Minibinder mutations against a Bdellovibrionales PPM-type phosphatase

The binder covers a mostly helical surface on a PPM-type phosphatase domain-containing protein from Bdellovibrionales. Phenylalanine, isoleucine, leucine and methionine make up much of this patch, with several acidic side chains alongside them. The binder has 78 residues and meets the target through its second and third helices.

Target sequence: MADDNEKKLKIQIQELESELKLKNEEVMIYRQELIKFSKQLDSLMSTVSIDMKFLTEIQKILTPTHLPNIPGFEVSRKFVYGTKSGGDYFDFFEFEDKFRFGLMVASSSGYAMSAIFLSFILKFSHALQAKKGIPPEQILQKVGEELKAAASLKDLTHAFYAIVDRRDYSLRFCSVGKILGFYSAPNRPIQVLTSSVSPFGQHFSEVLTAAQIELEPGSRLCIVTDGLSDVLGADRITQIITEKSKNSVHELRNELLFQAQQQTGLQDPDRDQTVVVIDVAGTVIKLAKST

Starting binder sequence: MRYERWRRRRSSGSGNPRLRYLLEIVEQLEEILDILDRMIEYYKEQGLFEIARRVASIQRRLERKYDEAVRQIERRMR

A model of the two together, with the target as the first chain:
Amino acid sequence: MADDNEKKLKIQIQELESELKLKNEEVMIYRQELIKFSKQLDSLMSTVSIDMKFLTEIQKILTPTHLPNIPGFEVSRKFVYGTKSGGDYFDFFEFEDKFRFGLMVASSSGYAMSAIFLSFILKFSHALQAKKGIPPEQILQKVGEELKAAASLKDLTHAFYAIVDRRDYSLRFCSVGKILGFYSAPNRPIQVLTSSVSPFGQHFSEVLTAAQIELEPGSRLCIVTDGLSDVLGADRITQIITEKSKNSVHELRNELLFQAQQQTGLQDPDRDQTVVVIDVAGTVIKLAKST
Amino acid sequence: MRYERWRRRRSSGSGNPRLRYLLEIVEQLEEILDILDRMIEYYKEQGLFEIARRVASIQRRLERKYDEAVRQIERRMR
Repeated sequence: MADDNEKKLKIQIQELESELKLKNEEVMIYRQELIKFSKQLDSLMSTVSIDMKFLTEIQKILTPTHLPNIPGFEVSRKFVYGTKSGGDYFDFFEFEDKFRFGLMVASSSGYAMSAIFLSFILKFSHALQAKKGIPPEQILQKVGEELKAAASLKDLTHAFYAIVDRRDYSLRFCSVGKILGFYSAPNRPIQVLTSSVSPFGQHFSEVLTAAQIELEPGSRLCIVTDGLSDVLGADRITQIITEKSKNSVHELRNELLFQAQQQTGLQDPDRDQTVVVIDVAGTVIKLAKST
Repeated sequence: MRYERWRRRRSSGSGNPRLRYLLEIVEQLEEILDILDRMIEYYKEQGLFEIARRVASIQRRLERKYDEAVRQIERRMR
């Protein structure tokens, strides 16, 4: 009686376990098919690219031919197109107050078409919001809200926005995501300018705050997009900046891009890469303090 | 083509860097809006209507930026 009931229950348990296993396998197969279809749809959308003609026209518009000449500063920038996605953006602009200038370094990712369109929104939203007296965190806050409204689930935008005031050589900046800055001053360790704030996207909800540093005579600021820093890492970039501390802004810029190319072995990178190097003149600041 | 080119002569001698920047922004927006028109037509011809709608949505956002840029320029030139 008890032994026969135990055998009957074991058979029922085994049958239920077998049925559960079959149902779990069916759910897993259905999930895998949904994932595969979702990936195929994403791949189709990413391969529906801007025709090469349109891409060329857009890149000419977005790539400035000249950087403004700012007394006391030497600026070098280079942009390398990625083979799989575009979305890096750089701007260097003046205010009505001639003693201040700003810079924006950004990188958008997502579908290739989406990344380019997000860089449009970022550029022109910032351009029209950049009035005199507006702090970097307020500009980025407005840009982030606009990108949130335009972004799809996979779209992310990393940004670094700074305003320099030549009266006191202050640099006030705000960043989101993985745009890294590196501040090198004489006789001090390199300061990495980074953010714990997530990149802009569909779920952007943070209240942004700015940080500030004082730009010393003979100092150097290097800003790189994530397409470069993901290849080299912050430690390697810091090492290269230290090794090239006596070299020109152009030589450091070129070395960073060269080292990234060597590390991947690719002639052209997968993602856009942008390097900005800014030197602060030593003689102008030194003369202003001689009294 | 549809977008009216800014026809006022830009003055490089004004000394107003913000005005010069806004004039460059308007020129860029005009060129981009023309490209987006051609993209929309291209994607419609290919039967890619969802993508064409996404491009049109971006175009409308940039048209508002263009109008705002022109308003800011006009206020500064008065």

All structures and binding effects described here are computed, and none is measured. Each design is made from the current lead, the best binder so far, and compared with it.

Design 1 combines P17D in helix 2 with A69S in helix 3, and predicted affinity falls sharply. In the starting binder, Pro17 rests against target Glu94, while Ala69 only grazes target Leu128. The mutant cannot be placed reliably on the target, so its contacts are unknown. An aspartate beside Glu94 could be repelled, but the two mutations are not tested separately.

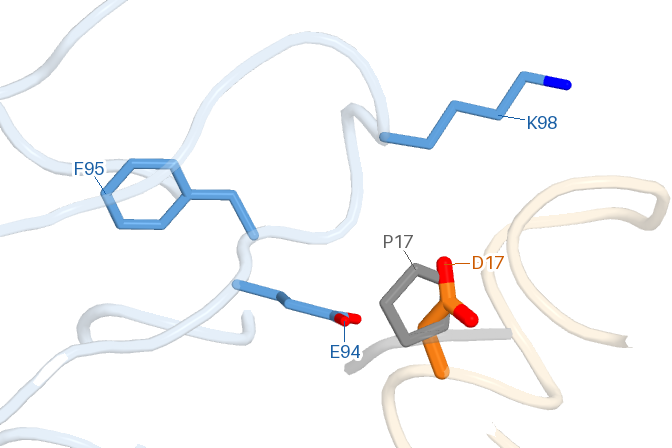
P17D, with the old side chain in gray, the new one in orange, and target Glu94, Phe95 and Lys98 in blue. These views use one predicted model apiece and draw its polar contacts as dashes; the text goes by what most predictions agree on, which may be fewer bonds.

Design 2, with Y21M and Q28R in helix 2, scores far below the starting binder. Binder Tyr21 originally hydrogen-bonds to target Asp91 and lies against Phe93 and Ala127, while binder Gln28 touches target Ile61 and Phe124. No dependable model of the new complex emerges. Methionine lacks the tyrosine's ring and hydroxyl, and arginine brings a charge to a nonpolar spot, so either could be responsible.

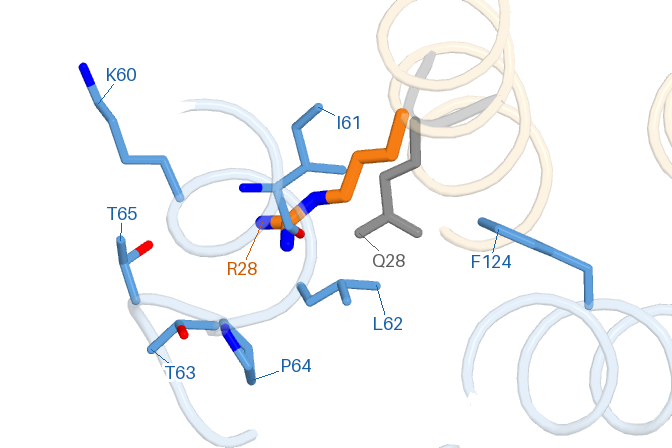
Q28R laid onto the earlier design's pose, near target residues including Lys60, Ile61 and Phe124.

Design 3 makes V55T in helix 3, and predicted affinity is essentially unchanged. Binder Val55 touches target Phe117, whereas the similarly sized but more polar threonine holds no steady contact. Elsewhere, binder Tyr43 gains a contact with target Asp51, and binder Pro17 loses its contact with target Glu94. The starting binder remains the current lead.

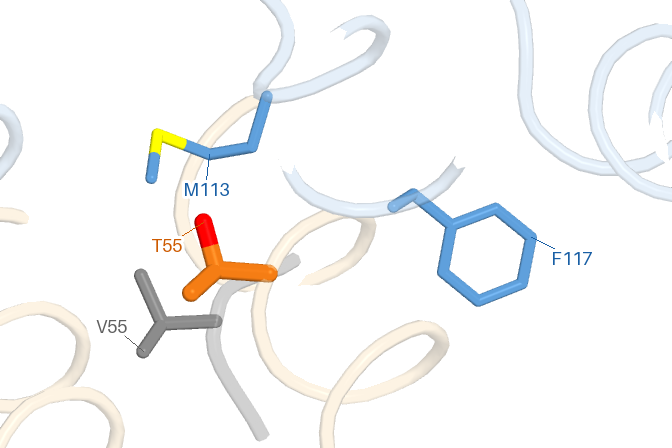
V55T beside target Met113 and Phe117.

With I58M in helix 3, design 4 scores above the current lead. Binder Ile58 reaches only target Phe117, but methionine extends to Phe120 and Ile121 as well. Its longer, unbranched side chain probably follows this hydrophobic surface more closely. Binder Pro17 again parts from target Glu94. I58M is carried forward.

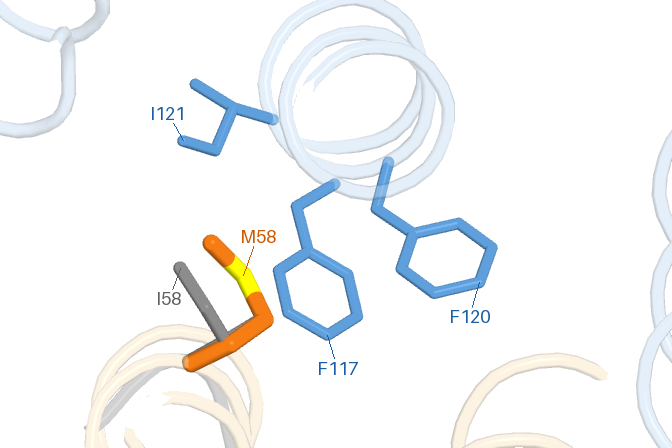
I58M with target Phe117, Phe120 and Ile121.

Design 5 adds R61Y in helix 3, and predicted affinity rises. In the current lead, binder Arg61 merely brushes target Ile121, Glu146, Ala149 and Ala150. Tyrosine settles against target Phe117, Ile121 and Glu146, and forms a hydrogen bond to the glutamate. A ring tipped with a hydroxyl seems well suited to this boundary between nonpolar and charged surface, even though binder Met58 gives up its contact with target Ile121. The current lead now carries I58M and R61Y.

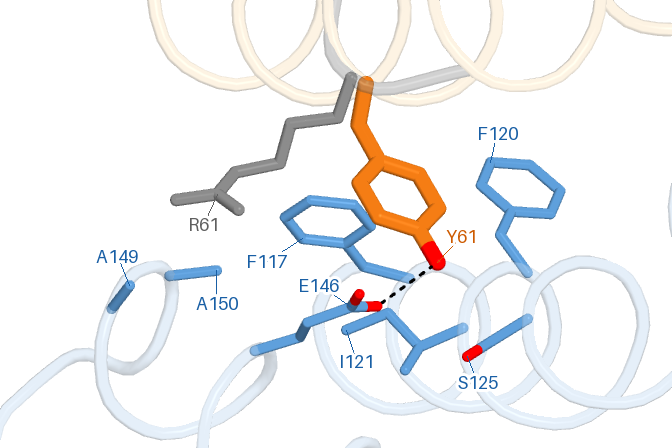
R61Y among target residues including Phe117, Ile121 and Glu146.

Design 6 pairs Q28M with L36F in helix 2 and scores far below the current lead. At binder position 28, methionine keeps the contact with target Ile61 but trades Phe124 for Lys123. At binder position 36, phenylalanine keeps target Phe120 and adds target Ile58. Meanwhile, binder Tyr43 and Val55 both lose target Met113, and binder Met58 loses target Phe120. The bulkier ring may disturb the surrounding fit, though the loss cannot be assigned to either mutation alone.

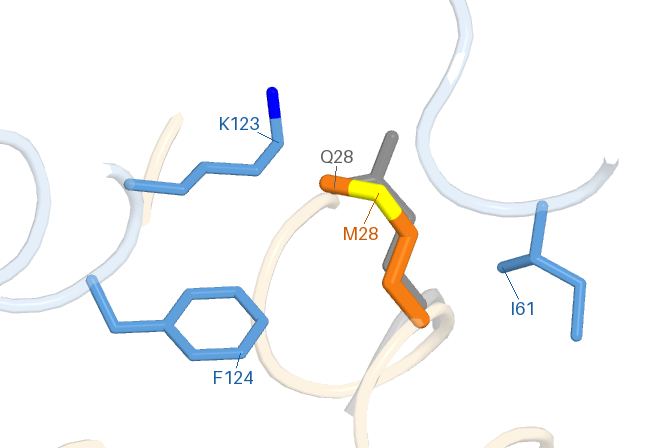
Q28M next to target Ile61, Lys123 and Phe124.

Design 7 introduces L62W in helix 3, and predicted affinity falls steeply. Binder Leu62 sits against target Phe120 and Phe124, and with tryptophan there the prediction finds no trustworthy binding arrangement. The likely reason is size: a space that accommodates leucine beside two aromatic rings may have no room for a rigid indole.

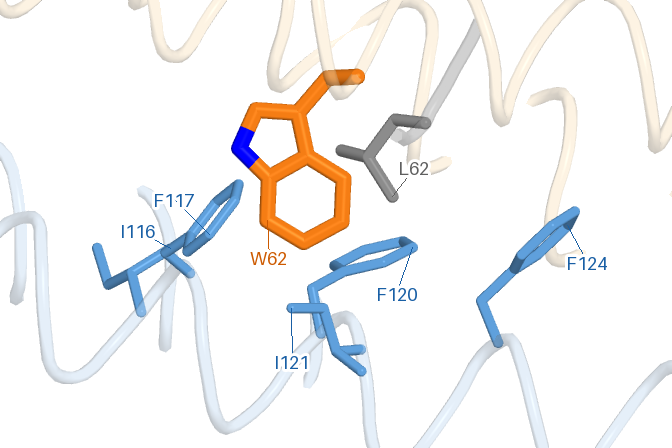
L62W with target Ile116, Phe117, Phe120, Ile121 and Phe124.

Design 8 carries L29V and I35K, both in helix 2, and scores far below the current lead. Before the change, binder Leu29 touches target Phe124, and binder Ile35 lies against target Glu57 and Ile58. The mutant's position is too uncertain to give contacts. Valine may be too short to reach Phe124, and lysine, although it could pair with Glu57, would bring a charge close to target Ile58. Either or both could account for the drop.

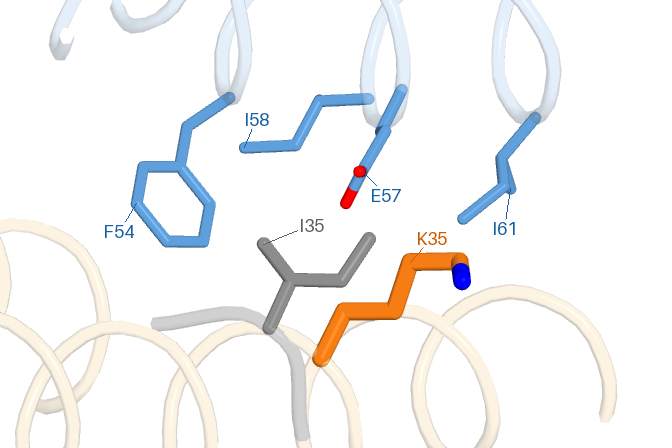
I35K near target Phe54, Glu57, Ile58 and Ile61.

In design 9, V55I in helix 3 leaves predicted affinity about where it was. Binder Val55 touches target Met113 in the current lead, while isoleucine, despite its extra carbon, makes no lasting contact. Together with the threonine result, this suggests that direct contact from this position contributes little. Valine stays.

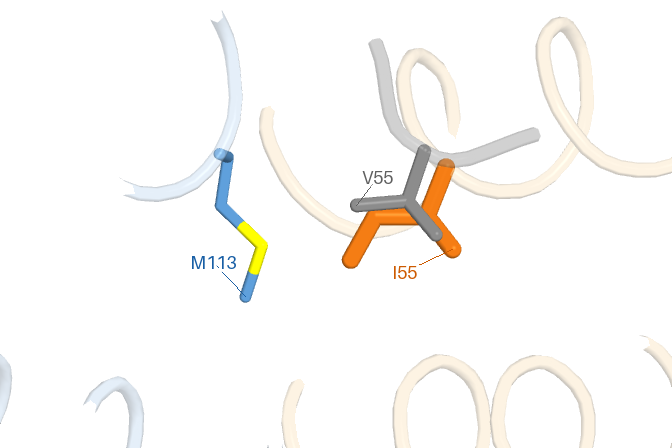
V55I beside target Met113.

Design 10 brings R18Y and I35V to helix 2 and scores about level with the current lead. Binder Arg18 lies against target Glu96 and hydrogen-bonds to the backbone of target Ala127. Tyrosine lacks that bond and rests on target Phe95, Glu96 and Ala130. Binder Val35 keeps the isoleucine's contacts with target Glu57 and Ile58.

Other contacts shift in both directions. Binder Ile51 and Ala69 gain target Met113 and Leu128, respectively, while binder Tyr21 and Ile25 lose target Ala127 and binder Tyr61 loses target Phe117. Binder Lys65 also comes near the like charge of target Lys142. The gains and losses may cancel, and neither mutation is kept.

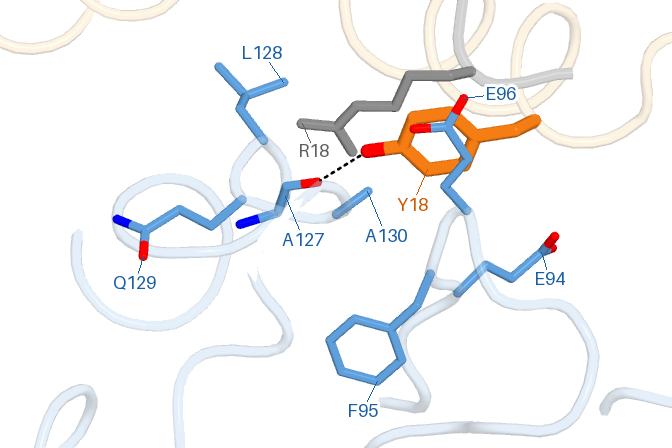
R18Y with target residues including Phe95, Glu96, Ala127 and Ala130.

Design 11 makes E31A in helix 2, with no appreciable change in predicted affinity. Alanine touches target Ile61 just as binder Glu31 does, which suggests that the carboxylate adds little here. The current lead is retained.

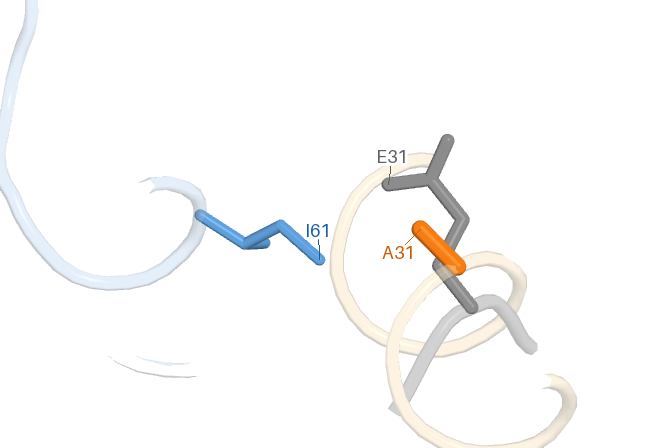
E31A next to target Ile61.

Design 12 combines Y42K in helix 2 with R54Y in helix 3, and predicted affinity rises. Binder Lys42 preserves the tyrosine's contacts with target Ile50 and Phe54, presumably through the hydrocarbon part of its side chain. Binder Arg54 hardly reaches target Ser114, whereas Tyr54 lies against target Met113 and Phe117. That added nonpolar contact is a plausible source of the gain, but no design separates the two mutations. Both enter the current lead.

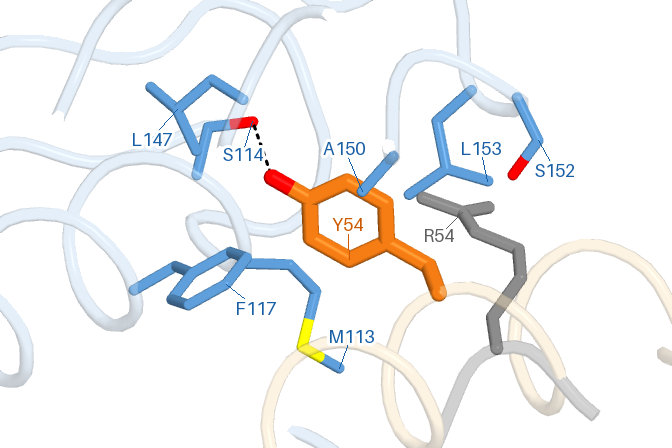
R54Y among target residues including Met113, Ser114 and Phe117.

Design 13 makes R18Y alone and scores below the current lead. The tyrosine lies along target Glu94, Phe95 and Glu96, giving up the arginine's hydrogen bond to the backbone of target Ala127. Binder Tyr21 picks up a bond to that backbone and binder Ala69 gains target Leu128, but binder Ile25 loses Ala127 and binder Lys65 loses Leu128. Arginine may suit this acidic loop better because it offers both a positive charge and the backbone bond. The level result in design 10 suggests that the cost of replacing it depends on the rest of the binder.

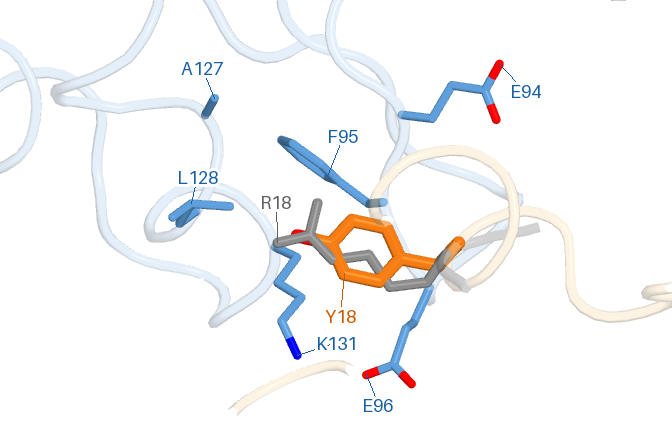
R18Y, with the old binder laid onto the new pose, near target residues including Glu94, Phe95, Glu96 and Ala127.

Design 14 joins R18Y to A69L in helix 3, and predicted affinity falls. Binder Tyr18 again lies along target Glu94, Phe95 and Glu96 without the arginine's backbone bond. Binder Leu69 makes full contact with target Leu128, which alanine only skims, but binder Gln72 loses its hydrogen bond to that residue's backbone. Binder Tyr21 also exchanges target Ala127 for Glu94. The larger side chain at position 69 apparently does not make up for the loss of Arg18, and neither mutation is kept.

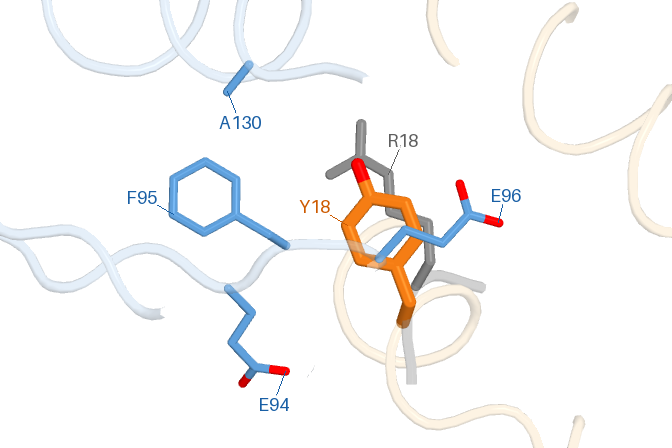
R18Y, with the old binder laid onto the new pose, beside target Glu94, Phe95, Glu96 and Ala130.

The best binder overall is design 12, carrying Y42K, R54Y, I58M and R61Y. Its predicted affinity is far above that of the starting binder, and its interface is modelled with confidence.

Final binder sequence: MRYERWRRRRSSGSGNPRLRYLLEIVEQLEEILDILDRMIEKYKEQGLFEIARYVASMQRYLERKYDEAVRQIERRMR

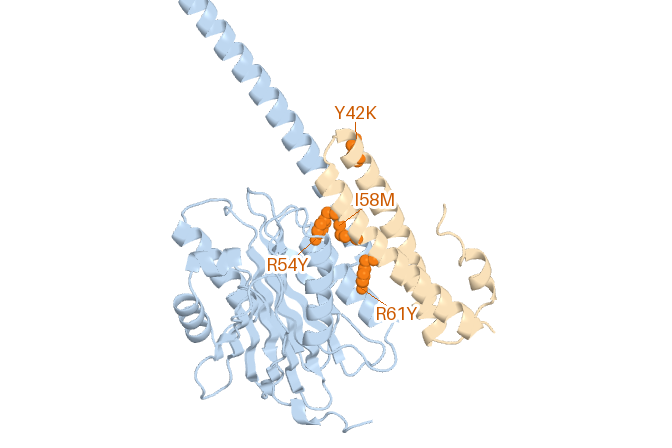
The whole final complex, with the target in pale blue, the binder in pale orange, and side chains that differ from the start as orange spheres.

Against this target, the predictions favor close nonpolar coverage of Met113, Phe117, Phe120, Ile121 and Phe124. On binder helix 3, that means a flexible methionine at 58, a tyrosine at 61 that also reaches target Glu146, and a moderately sized leucine at 62. Tyrosine at 54 is favored in combination with lysine at 42. On helix 2, binder Ile25, Leu29, Ile32, Ile35 and Met39 supply a hydrophobic face running from target Phe124 to Phe54. Polar contacts border this core: binder Arg18 and Gln72 hydrogen-bond to the target backbone at Ala127 and Leu128, and binder Arg38 forms a salt bridge with target Glu57.

Binder positions 31 and 55 tolerate the substitutions tried, without predicted gain. The predictions disfavor tryptophan at 62 and, in the best binder, tyrosine in place of Arg18. They also strongly disfavor P17D with A69S, Y21M with Q28R, Q28M with L36F, and L29V with I35K, although those results apply only to the pairs.